Researcher: An aspartate sits on a helix beside an exposed strand in our target, the ribosomal processing cysteine protease Prp from Bacillota.

The target sequence is: MITVSVVQSGDTIHAIDIEGHAGSAAHGKDLICAGVSSIAVGTLNALDMLVKDTCRCEMQKGCIHIEVSSHDQAQTQLILRTMLIQLETMQERYHQYIQIQIQEV

The starting nanobody, numbered sequentially along its chain, is: DVQLVESGGGLVQAGGSLRLSCAASGFTFSDAYMYWGRQAPGKGREWVSGIGSFSGLTMYASSVKGRFTISRDNAKNTLYLQMNNLKPEDTALYYCAKGRRIFPPGRKDSDYDYWGQGTQVTVSS

How do they meet?

Modeller: Every structure and outcome here comes from computation, with nothing measured. The binder's CDR1 and CDR2 loops meet that aspartate, target Asp48. CDR2 also pairs with the strand at target Cys57 and Met59, while CDR3 lies along the helix.

Researcher: The first change is L57H, in CDR2. The leucine rests against target Asp48 and Cys57.

Modeller: It is strongly disfavored by the calculation, with no reliable placement. Histidine is probably too polar or the wrong shape for this spot.

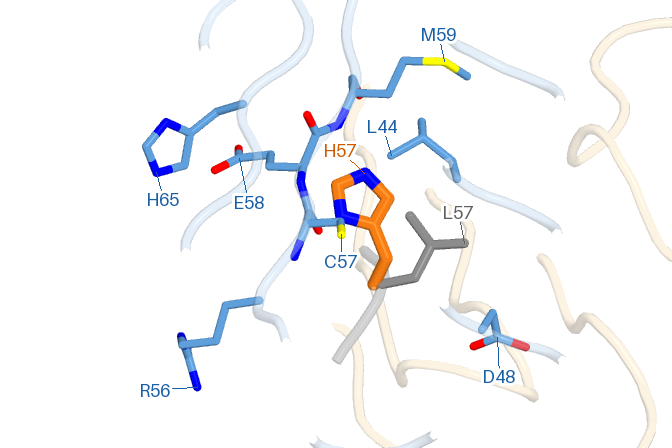
L57H overlaid near target Asp48 and Cys57, with the old side chain gray, the new one orange and target residues blue. In every panel, a dashed line is a polar contact in that particular model; only those that persist from model to model count as bonds in the text.

Researcher: What about S53D? This CDR2 serine hydrogen-bonds to target Asp48 through both backbone and side chain.

Modeller: That is computed to be highly unfavorable, and the binding mode becomes uncertain. A carboxylate here would likely repel target Asp48.

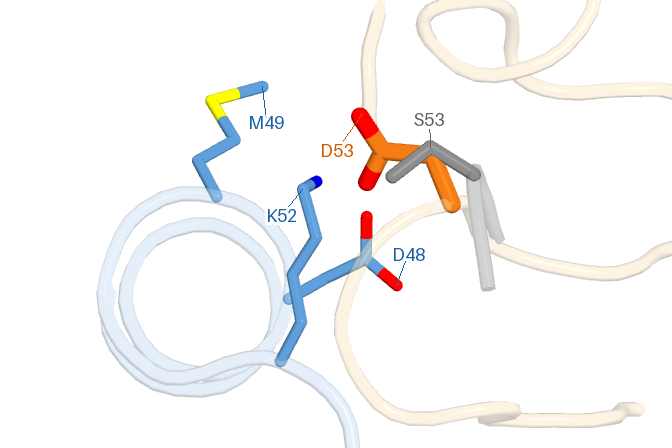
S53D overlaid near target Asp48 and Lys52.

Researcher: And M59A with F103L? Binder Met59 contacts the target's own Met59, while Phe103 in CDR3 grazes target Val41.

Modeller: The pair is favored by the calculation and becomes the baseline. Binder Ala59 keeps the contact with target Met59, which Leu103 now brushes. Framework Tyr60 gains contact with target Glu58 and a backbone hydrogen bond to target Met59. Smaller side chains may let the strands pair further, though neither change is isolated.

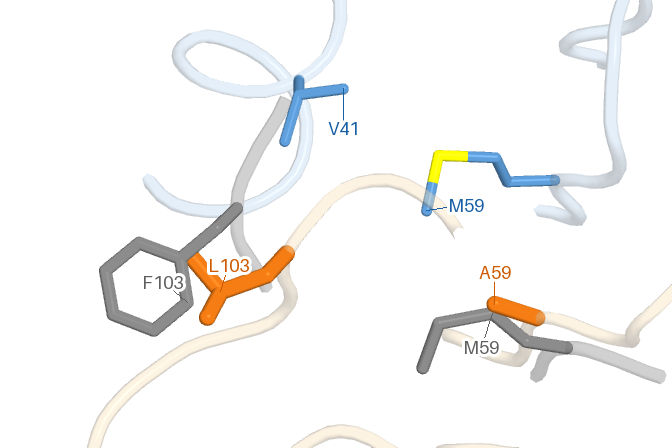
M59A and F103L beside target Val41 and Met59.

Researcher: Y33F with S53D? Tyr33 in CDR1 hydrogen-bonds to target Asp48 and leans on it and Met49. Binder Ser53 now bonds to target Lys52 as well as Asp48.

Modeller: This variant is heavily disfavored and cannot be placed reliably. S53D did that alone, so we learn little about Y33F.

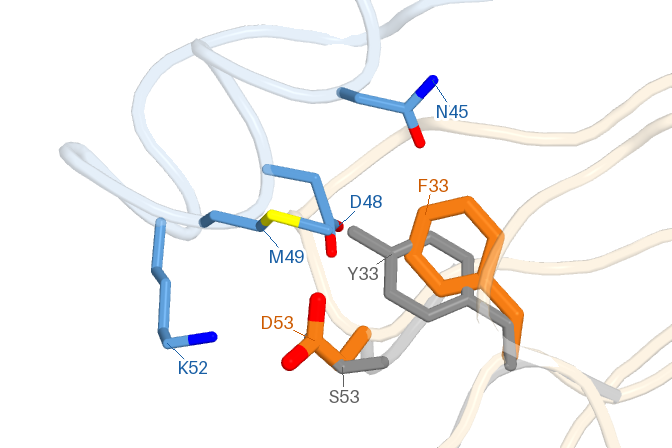
Y33F and S53D overlaid near target Asp48, Met49 and Lys52.

Researcher: How about G56E with R101M? Binder Gly56 makes a backbone hydrogen bond with target Cys57, and binder Arg101 lies against target Asn45 and Met49.

Modeller: They are computed to be very unfavorable, leaving no clear pose. Replacing glycine may distort the strand pairing, but losing the arginine could also matter.

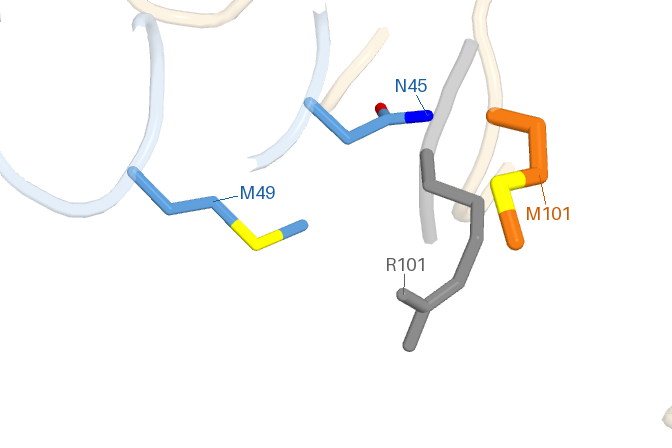
R101M overlaid near target Asn45 and Met49.

Researcher: S53D with G56D changes both the serine bonded to target Asp48 and Lys52 and the glycine paired with target Cys57. What follows?

Modeller: The calculation strongly disfavors it and finds no dependable arrangement. Added negative charge near target Asp48 is a likely cause, though S53D alone could account for it.

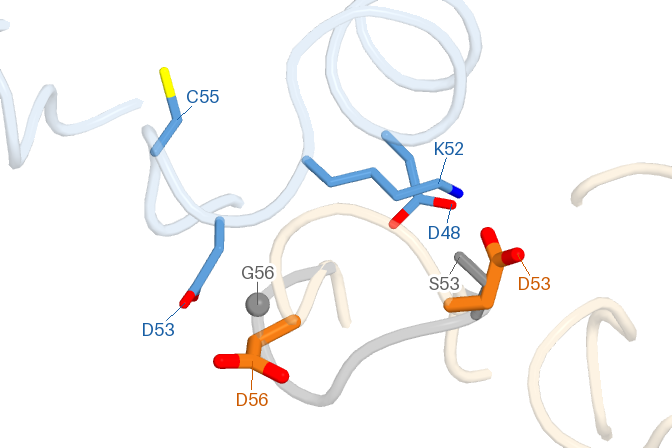
S53D and G56D overlaid near target Asp48, Lys52 and Asp53.

Researcher: What of P104Y? This CDR3 proline sits against target Val41.

Modeller: It is computed to be unfavorable. Tyrosine still reaches target Val41, and binder Tyr33 gains a hydrogen bond to target Asn45. However, Tyr33 leaves target Met49, and binder Ser53 and Ile102 lose their bonds to target Lys52 and Asn45, respectively. The large ring seems to shift the wider interface.

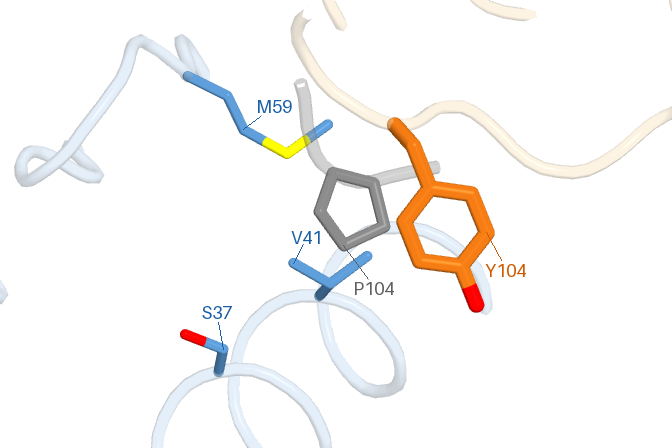
P104Y beside target Ser37, Val41 and Met59.

Researcher: And P104L, at the same contact with target Val41?

Modeller: This is disfavored too. Leucine keeps that contact, but binder Ser53 loses target Lys52, binder Arg101 loses target Met49, and binder Pro105 loses target Met59. Proline's compact, rigid ring probably helps position the loop.

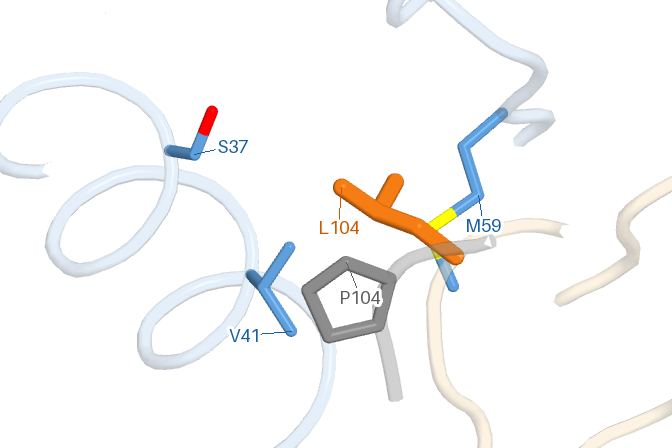
P104L beside target Ser37, Val41 and Met59.

Researcher: G56D with I102A? Both original residues hydrogen-bond through their backbones, the glycine to target Cys57 and the isoleucine to target Asn45.

Modeller: The combination is computed to be highly unfavorable, with no trustworthy pose. Side chains can influence backbone bonds by altering loop shape, which may happen at either position.

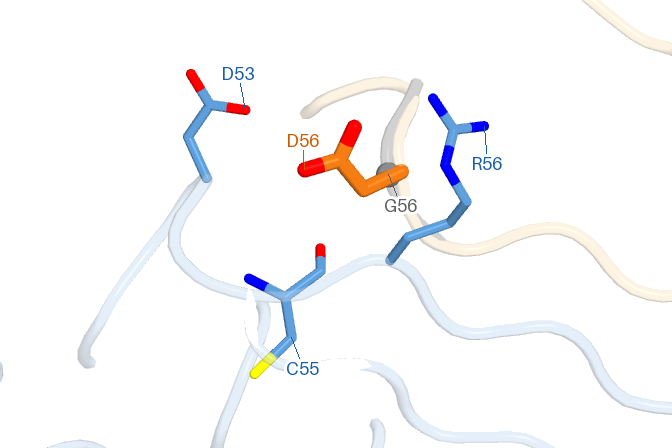
G56D overlaid near target Asp53, Cys55 and Arg56.

Researcher: What does L57K do? In the baseline, the leucine nestles among target Leu44, Asp48 and Cys57.

Modeller: Lysine is strongly disfavored, and the binder's position is unresolved. Despite the nearby aspartate, this niche appears to suit a nonpolar side chain, since burying a charge is costly.

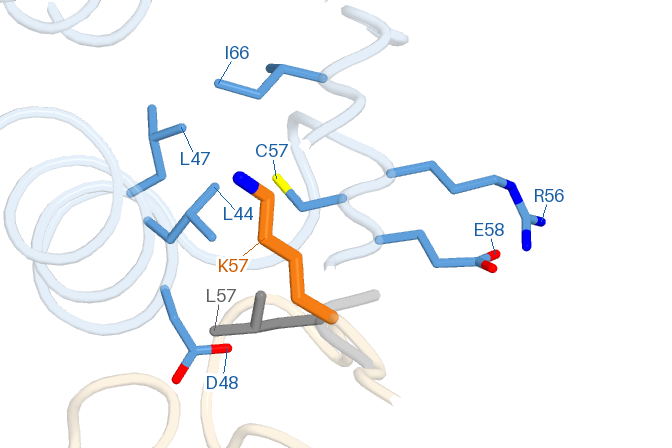
L57K overlaid near target Leu44, Asp48 and Cys57.

Researcher: S53W replaces the hydroxyl that bonds to target Asp48 and Lys52. How does it fare?

Modeller: It is computed to be very unfavorable, and no convincing complex emerges. With aspartate also disfavored, the position probably needs a small, neutral hydrogen-bond donor.

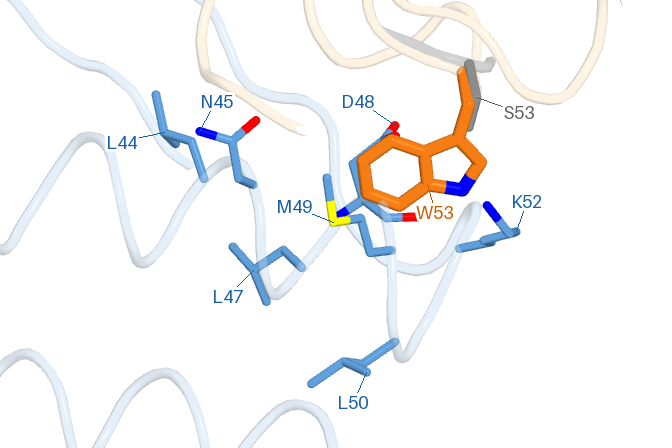
S53W overlaid near target Asp48, Met49 and Lys52.

Researcher: S55I with I102A? Binder Ser55 has no consistent target contact, while binder Ile102 has its backbone bond to target Asn45.

Modeller: The calculation heavily disfavors this variant and leaves its docking uncertain. The earlier variant containing I102A also fares poorly, which suggests the isoleucine supports CDR3, but neither variant isolates it.

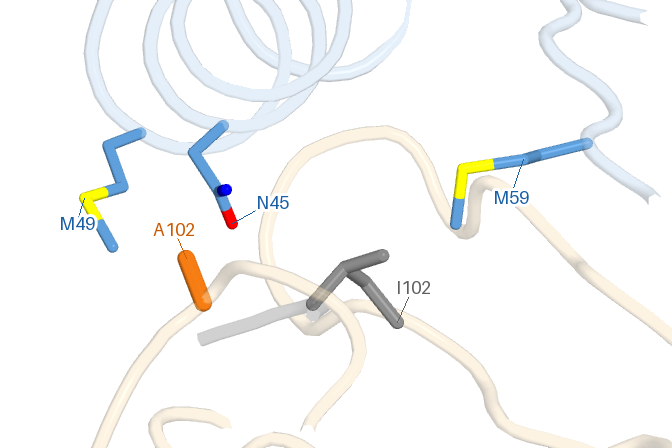
I102A overlaid near target Asn45, Met49 and Met59.

Researcher: What about Y33F alone? The tyrosine hydrogen-bonds to target Asp48 and rests on it and Met49.

Modeller: It is computed to be favorable, and joins M59A and F103L in the baseline. Phenylalanine gives up the hydrogen bond but stays against both residues, so the ring seems to be what matters. The contacts do not explain why removing the hydroxyl helps.

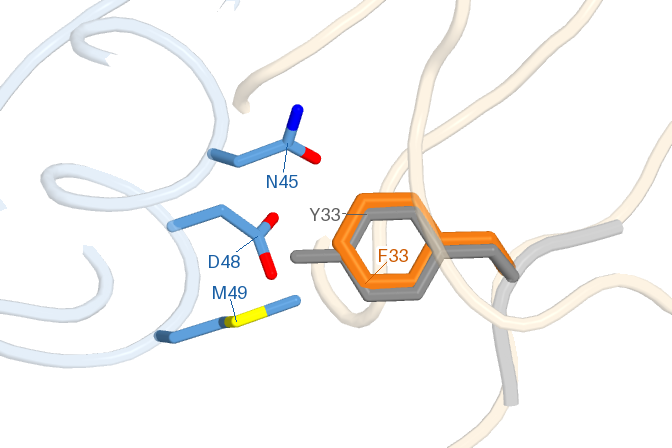
Y33F beside target Asn45, Asp48 and Met49.

Researcher: And G52K? This CDR2 glycine only skims target Asp48.

Modeller: That change is strongly disfavored, with no well-defined pose. Although the charges are complementary, there is probably no room for lysine.

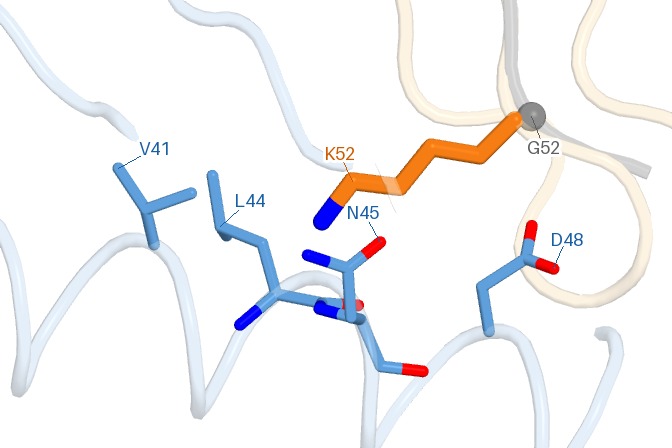
G52K overlaid near target Leu44, Asn45 and Asp48.

Researcher: L57I with P104S? The leucine contacts target Leu44, Asp48 and Cys57, and the proline contacts target Val41.

Modeller: Together they are computed to be highly unfavorable. Isoleucine retains the leucine's partners, whereas serine leaves target Val41 and only brushes target Met59. That points toward the lost proline, although isoleucine's different branching may contribute.

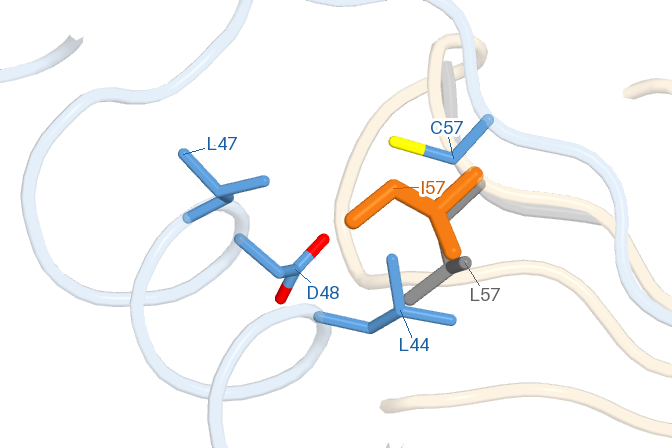
L57I beside target Leu44, Asp48 and Cys57.

Researcher: How about G56V with P104A, at the backbone bond to target Cys57 and the contact with target Val41?

Modeller: The calculation strongly disfavors them and offers no reliable placement. Valine may resist a backbone shape that glycine allows, while alanine may loosen CDR3. Their effects cannot be separated.

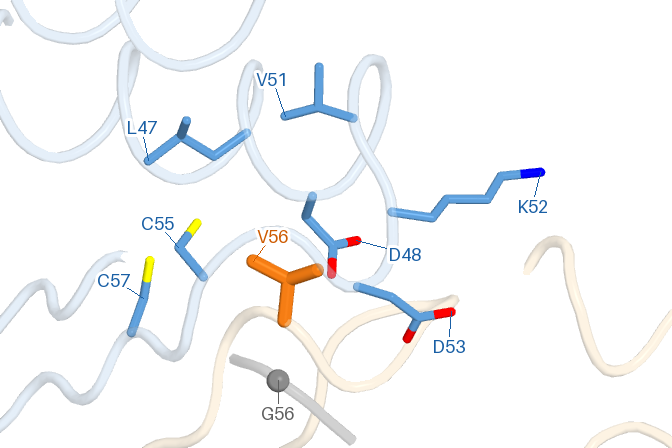
G56V near target Asp48, Cys55 and Cys57.

Researcher: R100L with L103F? Binder Arg100 lightly touches target Met49, and binder Leu103 grazes target Val41 and Met59.

Modeller: This variant is computed to be unfavorable. Binder Leu100 has no lasting contact, and the restored Phe103 brushes only target Val41. Such faint contacts explain little, and either change could be responsible.

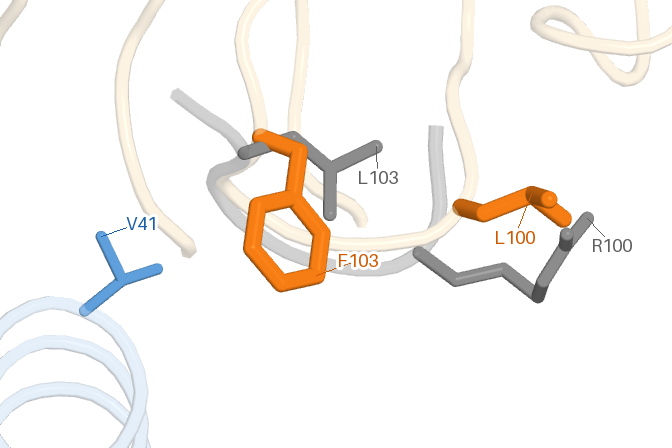
L103F and R100L with target Val41.

Researcher: What about F33L with I102N? Binder Phe33 rests on target Asp48 and Met49, and the backbone of binder Ile102 hydrogen-bonds to target Asn45.

Modeller: The pair is strongly disfavored by the calculation, and the binder cannot be positioned with confidence. Leucine may not cover the helix as the flat ring does, and a polar asparagine may unsettle CDR3, but neither change is seen alone.

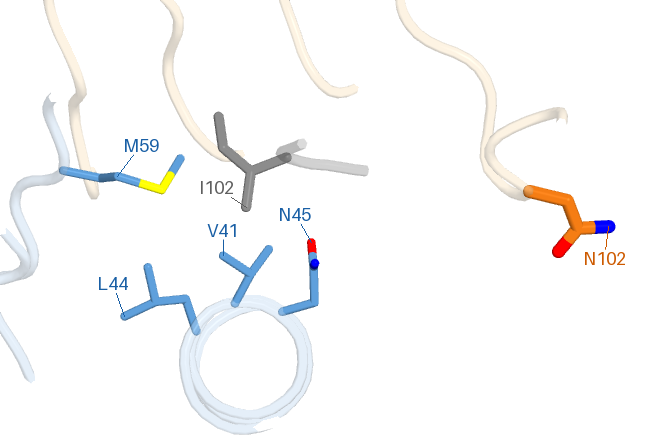
I102N overlaid near target Val41, Leu44, Asn45 and Met59.

Researcher: Which design comes out best overall?

Modeller: The one carrying Y33F, M59A and F103L. It is strongly favored over the start, and its interface is predicted with moderate confidence.

Its sequence is: DVQLVESGGGLVQAGGSLRLSCAASGFTFSDAFMYWGRQAPGKGREWVSGIGSFSGLTAYASSVKGRFTISRDNAKNTLYLQMNNLKPEDTALYYCAKGRRILPPGRKDSDYDYWGQGTQVTVSS

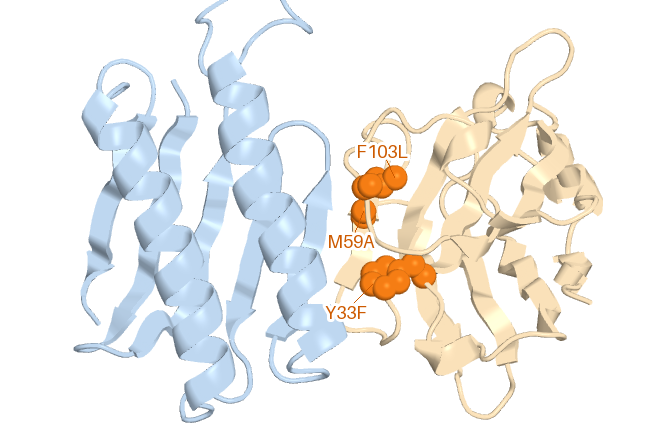
The whole final complex, with the target pale blue, the binder pale orange and the side chains changed by Y33F, M59A and F103L as orange spheres.

Researcher: So what does this target want from a binder?

Modeller: The predictions favor backbone pairing of binder Gly56, Thr58 and Tyr60 with the target strand at Cys57 and Met59, flanked by a salt bridge from framework Lys65 to target Glu58. Alanine at binder position 59 and leucine at 103 are favored as a pair.

Around target Asp48, they favor a close, uncharged fit from the binder: tiny Gly52, hydrogen-bonding Ser53, nonpolar Leu57 and the plain aromatic ring of Phe33. Along the helix, they favor keeping binder Arg101 against target Asn45 and Met49, the backbone of binder Ile102 bonded to target Asn45, and binder Pro104 on target Val41.

They argue against charge or bulk at binder positions 52 and 53, polar side chains at 57, and replacing Pro104. Changes to binder Gly56 and Ile102 also look risky, though that evidence comes only from paired changes.